Designing a minibinder for an FAD synthase middle domain

An exposed beta strand poses a particular chemical problem. Its backbone offers hydrogen bonds, but a binder must displace water to make them, while also accommodating the charged and greasy side chains nearby. Here the strand lay beside a helix, on an acid-rich surface of an FAD synthase middle domain-containing protein from a Chloroflexota bacterium.

The target sequence, possibly a single domain of that protein, was: MYDYLEKGQVVHSSSFDIMVGESFFAKELEQIQNKFLDVDIGSYPFSRDEKYGATLVIRSTNEKNLGVCENLVKQMISETNHE

The starting minibinder, 63 residues long, was: MKYKGVRIYAPKDPSVTEEDLTDENYVGMELFNPNASDDTIRRIAEEFAEEQGAKKYYVVFLN

Structure prediction before any mutation:
């Protein structure tokens, strides 16, 4: 991702919160990452006021693949929250 | 290998070594496409740790 910034490319990003610990989604997040050659995903845990979760940040110079990845991540969040 | 990933730890206590890291030290995980160089990955993770105020940090590769 940052290699593209050195070349002046625009990096697009999206951010989503998931309200469970990483153990509940880490494997699926890795599987989503495996589907893309040009997307990066960060997971940043938080613990505040007895709420546990993580902020998920998706980055890509490819807007189309960013959108596809966003939909997969949103679906993962929805499925994880039901359980 | 279809991706590269790291876990980032930022212990507050400087005596903590990589062997002694705990979940309390953990500040984030970053997954990168397989074309990212290890040096680039380390640089990005270090910048994130510094943004969290860390003076000492460890980058642990997942793969």
């Amino acid at each position: 991702m940052y290699d593209y910034l050195e070349k002046g490319q625009v990096v697009h990003s999206s951010s989503f919160d998931i309200m469970v610990g990483e153990s509940f989604f880490a494997k699926e997040l890795e599987q989503i990452q495996n589907k893309f050659l040009d997307v990066d995903i960060g997971s940043y845990p938080f613990s505040r006021d007895e709420k546990y979760g993580a902020t998920l940040v998706i980055r890509s110079t490819n807007e189309k693949n960013l959108g596809v990845c966003e939909n997969l991540v949103k679906q993962m969040i929805s499925e994880t929250n039901h359980e | 290998m279809k991706y590269k990933g790291v876990r980032i730890y930022a212990p507050k206590d400087p005596s903590v070594t990589e062997e002694d890291l705990t979940d309390e030290n953990y500040v984030g995980m970053e997954l990168f496409n397989p074309n990212a160089s290890d040096d680039t990955i380390r640089r990005i993770a270090e910048e994130f740790a510094e943004e969290q105020g860390a003076k000492k940090y460890y980058v642990v590769f997942l793969n």

Nothing here was measured: the structures were predicted, and every binding outcome was inferred from them. A script chose the edits, and each variant was compared with the baseline, the best design up to that point. Edits always refer to the binder.

The predicted effect of G28→K on binding was strongly unfavorable. This glycine, in the binder's second strand, had only grazed target S43, Y44 and P45, and with lysine the binder could not be placed reliably. There may have been too little room for a long side chain.

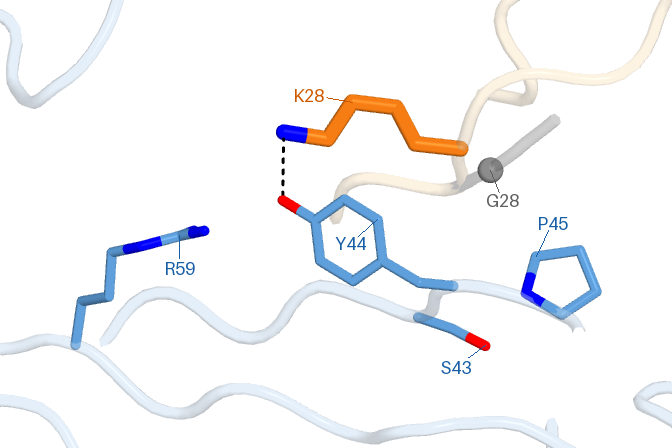
G28→K near target S43, Y44, P45 and R59, with the old residue in gray, the new in orange and target residues in blue. The close-ups each come from a single predicted structure, whose polar contacts are dashed; some don't hold up in repeat predictions, and the text doesn't count them.

The F48→Q change seemed to help predicted binding greatly, and it became the baseline. Both side chains, on the binder's first helix, rested against target Y44. Elsewhere, binder V27, E30 and N33 gained packing against target Y44, G42 and D38 respectively, while binder I44 left target Y2. The slimmer, polar glutamine may have let the neighboring strand settle closer.

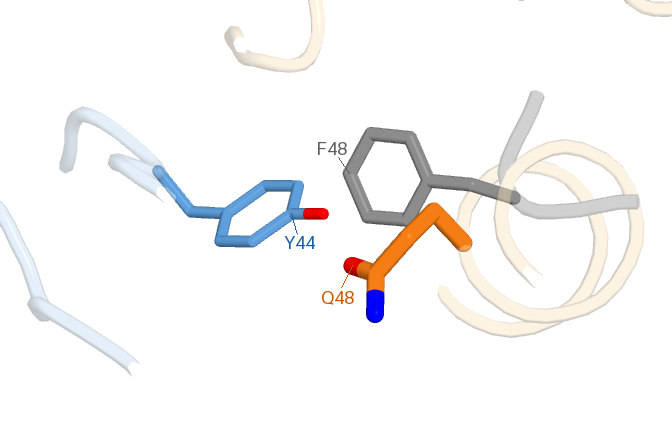
F48→Q beside target Y44.

Carrying E30→W and E47→D, the binder was predicted to attach about as firmly as before, so neither edit was kept. On the second strand, tryptophan preserved the hydrogen bond to target Y44 and spread over D40, I41 and V57, but gave up a salt bridge to R59. Broader packing may have offset the lost charge pair. Helix position 47 made no lasting contact in either form.

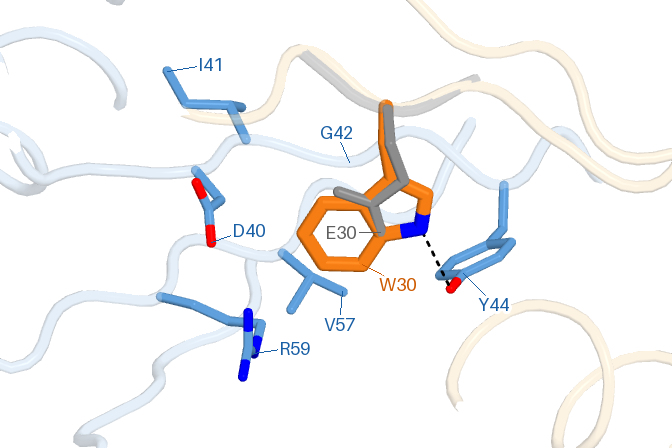
E30→W among target D40, I41, G42, Y44, V57 and R59.

Together, L31→F, F32→M, N33→E and R43→V had a very unfavorable computed effect. Binder position 31 kept its backbone pairing with target I41, but position 32 lost its packing on target D40, and loop position 33 lost its hydrogen bonds to that aspartate. Helix position 43 also gave up a salt bridge to target E6. Any of these losses could have contributed.

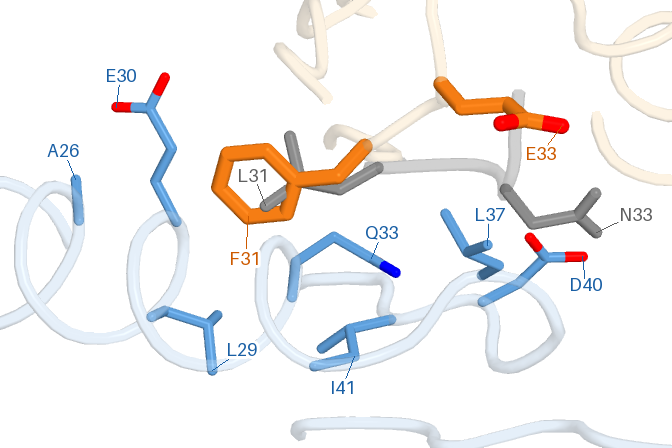
L31→F and N33→E with target L29, E30, Q33, L37, D40 and I41.

On its own, L31→T appeared to hurt modelled binding badly. Leucine had lain against E30 and Q33 of the target helix. Threonine kept the backbone pairing and added hydrogen bonds to target Q33 and the I41 backbone, but no longer reached target E30. The new polar contacts apparently could not replace the fit of a larger hydrophobic side chain, perhaps because they merely replaced bonds to water.

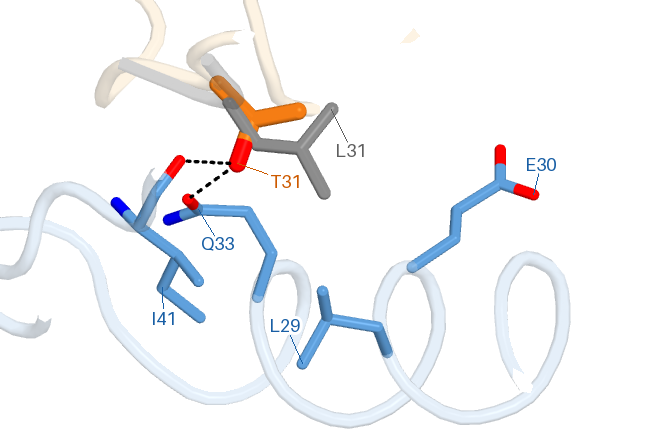
L31→T beside target L29, E30, Q33 and I41.

With M1→F and Q48→L, the binder was expected to hold far less firmly. Its terminal methionine had touched target N34, F36 and L37, and its glutamine had met target Y44. The variant had no dependable docked arrangement, so the contacts could not show which edit was responsible.

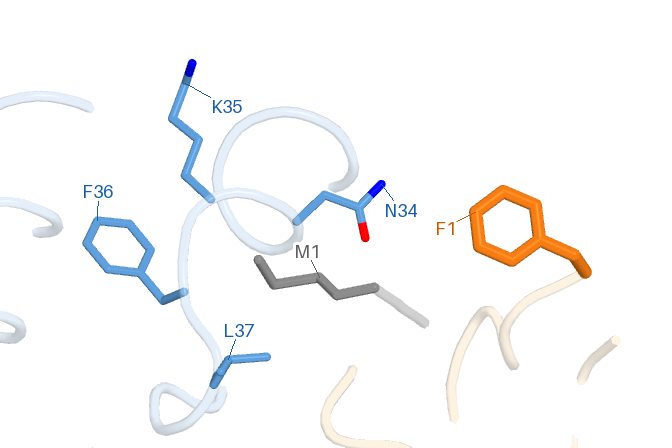
M1→F laid onto the baseline's pose, near target N34, K35, F36 and L37.

The prediction for E30→T with R43→P was also strongly unfavorable. The salt bridges to target R59 and E6 vanished and the binder shifted, with its T30 now bonding to target E22 and S43 and its Y26 leaving target E22. Proline, which lacks a backbone amide hydrogen, may also have disturbed the binder's helix.

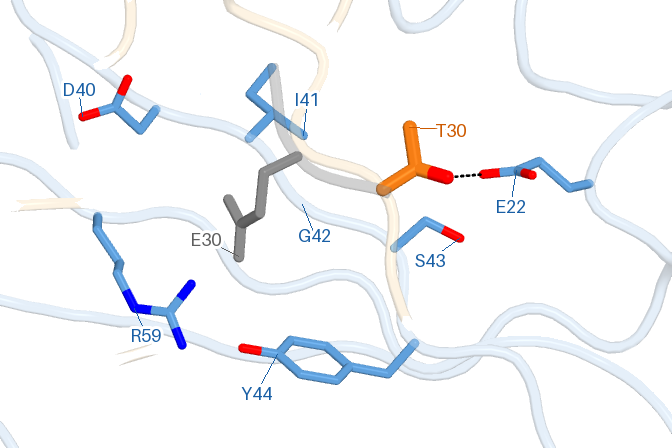
E30→T with target E22, G42, S43, Y44 and R59.

The N33→T and I44→L pair seemed to hurt predicted binding. Threonine lay along target L37, D38 and V39 and kept its backbone hydrogen bond to D40, but the side-chain bond that asparagine had made there was gone. Helix position 44 only brushed the target either way, making the loop edit a plausible but unproven cause.

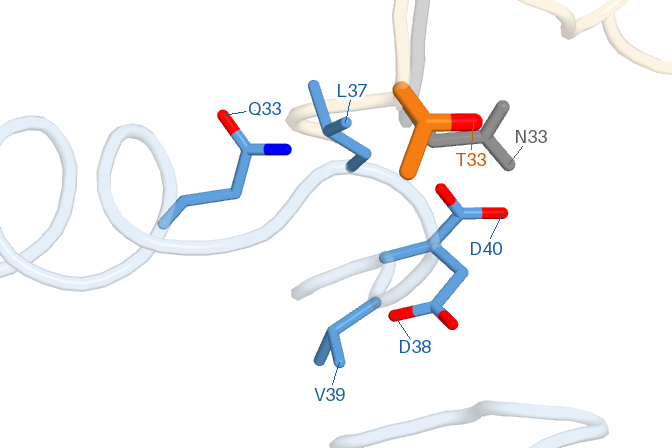
N33→T beside target L37, D38, V39 and D40.

Bearing R43→E and Q48→I, the binder was predicted to attach less firmly. Isoleucine still met target Y44, although binder V27 no longer did. At position 43, a salt bridge to target E6 gave way to neighboring negative charges. Repulsion probably contributed, but its effect could not be separated from the altered packing.

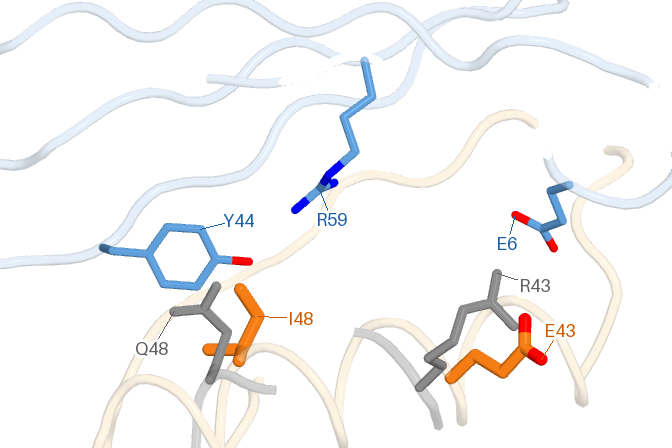
Q48→I and R43→E with target E6, Y44 and R59.

The computed effect of E30→Y, L31→A, N35→I and T40→I was heavily unfavorable. These edits removed the binder's charge partner for target R59, the leucine against the target helix, and a hydroxyl at position 40, which had hydrogen-bonded to target E6. Binder N35 had only skimmed target L37. No trustworthy pose emerged to help apportion the damage.

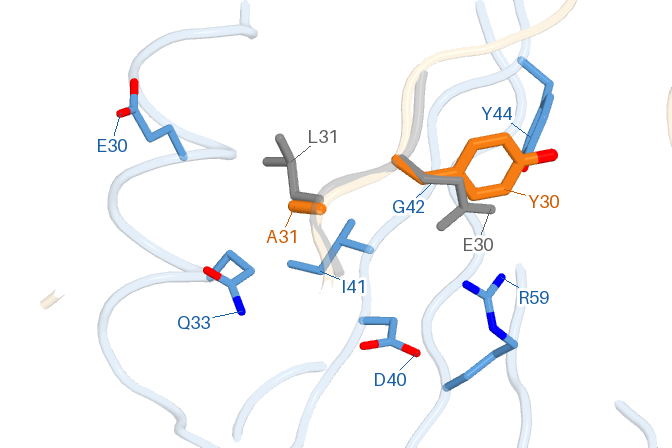
E30→Y and L31→A laid onto the baseline's pose, near target E30, Q33, I41, Y44 and R59.

The V27→A change appeared to weaken modelled binding. Valine, on the second strand, had leaned on target Y44, whereas alanine scarcely reached it. New contacts elsewhere, including binder I8 against the same tyrosine, did not compensate, suggesting that valine's branched hydrocarbon suited the ring.

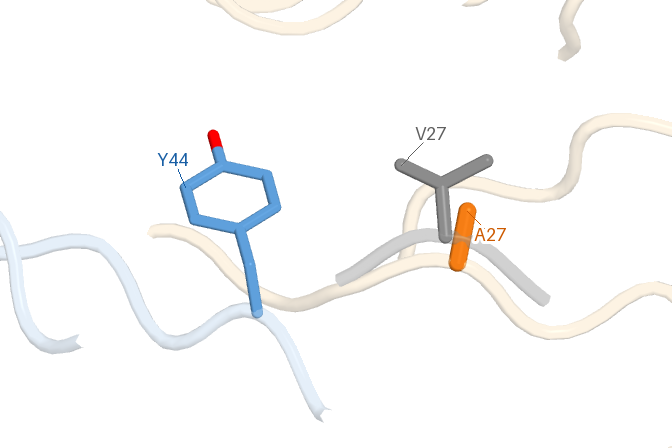
V27→A beside target Y44.

Carrying N33→R and T40→N, the binder was predicted to attach more firmly, and both edits joined the baseline. Arginine kept the packing on target D38 and the backbone hydrogen bond to D40, while replacing a neutral side-chain bond to D40 with a salt bridge. On the binder's helix, N40 touched target E6 without threonine's hydrogen bond in this model. A positive charge among acids was the likelier explanation, though neither edit was tried alone.

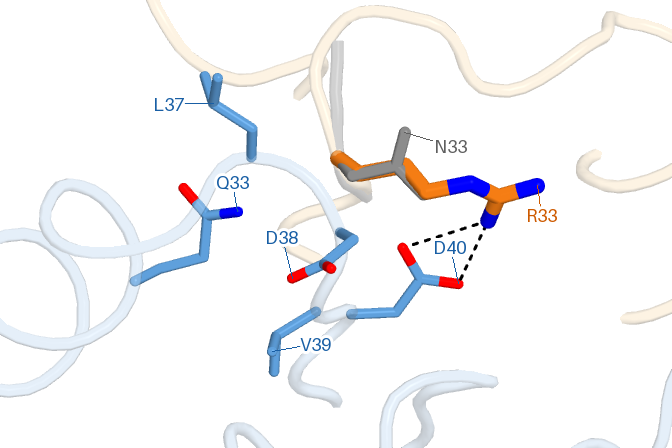
N33→R beside target L37, D38, V39 and D40.

The combination of Y3→F, G5→D, E51→K and V60→I had a favorable predicted effect and was carried forward. In the binder's opening loop, phenylalanine stayed against target E30, Q33 and N34 but lost tyrosine's hydrogen bond to E30. Binder D5 brought a like charge near that same glutamate, while K51 and I60 made no persistent contact. Binder M29 gained packing on target E22 and S43, but the edited residues' own contacts did not explain the improvement.

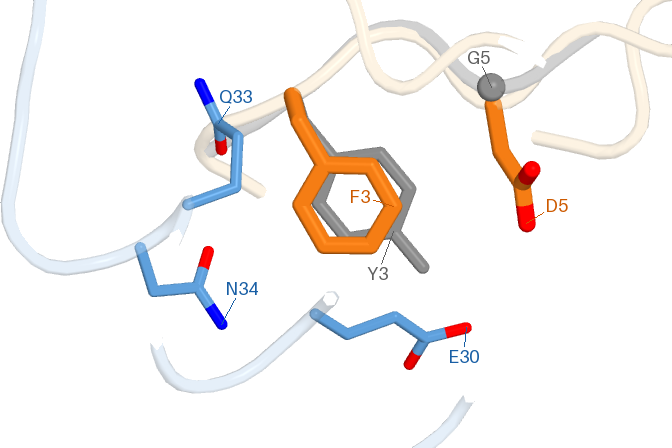
Y3→F and G5→D near target E30, Q33 and N34.

Making Y26→L and N40→P seemed to hurt computed binding severely. The loop tyrosine had hydrogen-bonded to target E22 and nestled against E22 and P45, whereas leucine only grazed P45. Binder N40, which did hydrogen-bond to target E6 in this baseline, became a proline that hardly met the target. Each edit thus removed a bond to an acid, and either could have mattered.

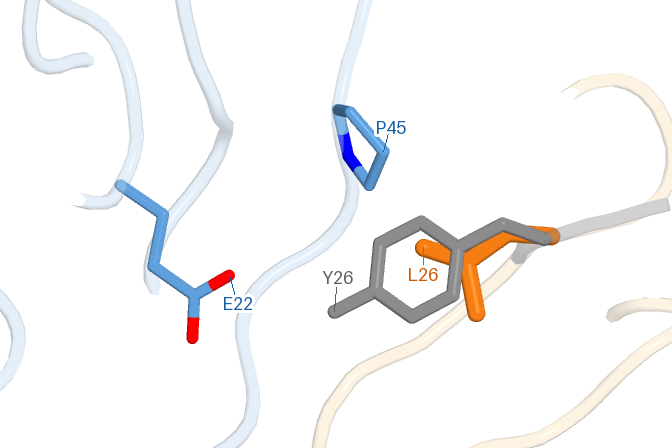
Y26→L beside target E22 and P45.

With the reversal F3→Y, the binder was expected to hold about equally well, and phenylalanine stayed. The hydrogen bond to target E30 returned, and the ring covered the same helix residues. The hydroxyl therefore seemed dispensable, and the earlier gain probably owed more to the edits that had accompanied Y3→F.

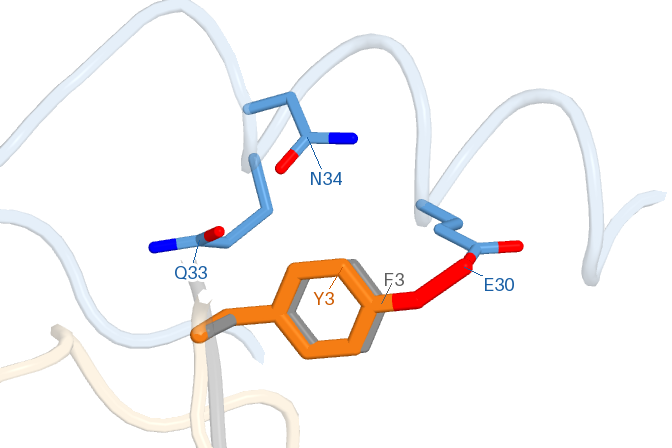
F3→Y beside target E30, Q33 and N34.

The modelled effect of V27→E was unfavorable. Glutamate still lay against target Y44, and binder M1 gained contact with target L37, so the contacts alone gave no explanation. Taken with the alanine result, this suggested that the position needed both enough bulk and a nonpolar surface.

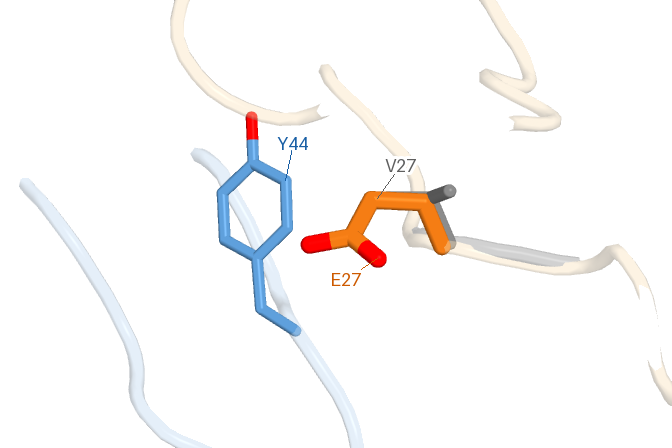
V27→E beside target Y44.

The E30→T and Q48→K pair appeared to hurt predicted binding greatly. Both original residues had touched target Y44, and the glutamate had also paired with target R59. The variant found no convincing placement. Removing an acid and adding a base in the vicinity of that arginine may have spoiled the charge balance.

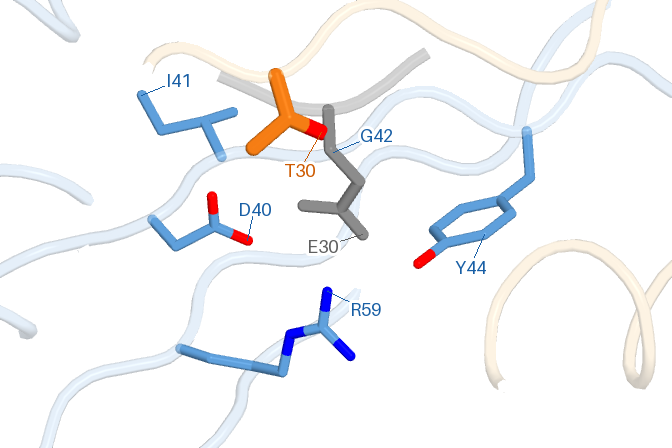
E30→T with target D40, I41, G42, Y44 and R59.

Carrying E30→D, L31→F, F32→Y and Q48→W, the binder was predicted to attach much less firmly. The shorter aspartate kept the hydrogen bond to target Y44 but lost the R59 salt bridge and the packing on G42. The new aromatics retained their predecessors' contacts, and tryptophan also reached target M1, yet binder F3 slipped off target E30 and binder V27 off target Y44. Shorter reach and crowding were both possible causes.

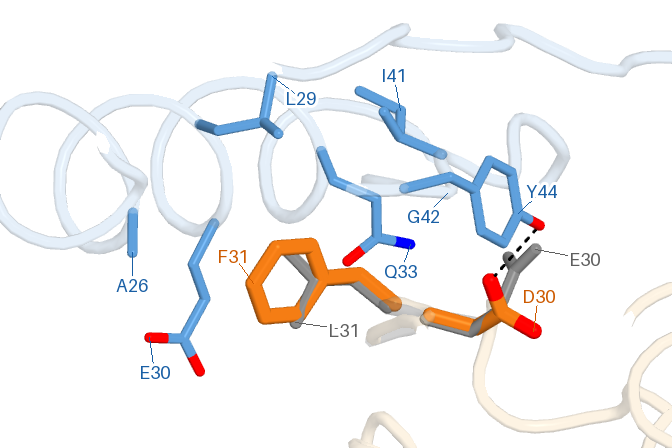
L31→F and E30→D with target L29, E30, Q33, I41, G42 and Y44.

The best design overall combined F48→Q, N33→R, T40→N, Y3→F, G5→D, E51→K and V60→I. It had a confidently modelled interface and was predicted to bind far better than the starting design.

Its sequence was: MKFKDVRIYAPKDPSVTEEDLTDENYVGMELFRPNASDDNIRRIAEEQAEKQGAKKYYVIFLN

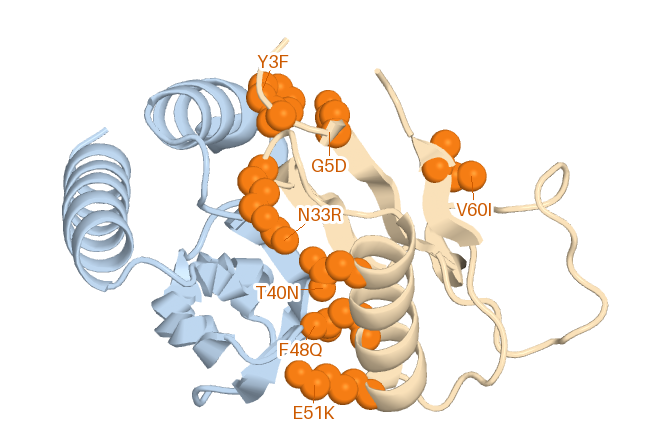
The final complex, with the target in pale blue, the binder in pale orange and side chains that differ from the start as orange spheres.

Against this target, the predictions favored a binder strand that paired its backbone with target S43 and I41 through positions 29 and 31. Along that strand, they preferred a compact hydrophobic valine at 27 against target Y44, glycine over lysine at 28, and leucine at 31 against the target helix. Binder position 30 suited a glutamate long enough to reach target R59, although a variant with tryptophan fared similarly. Glutamine did much better than phenylalanine at 48, and either phenylalanine or tyrosine served at 3.

Around this core, the favored designs met the target's acids with hydrogen-bond donors and positive charge: binder Y26 for target E22, binder R33 for target D40 and E6, and binder N40 for target E6. That evidence came from combined edits and was less certain. The predictions argued most directly against lysine at 28, threonine at 31, and alanine or glutamate at 27. More tentatively, they discouraged proline in the binder's first helix and giving up a salt bridge without substantial packing in return.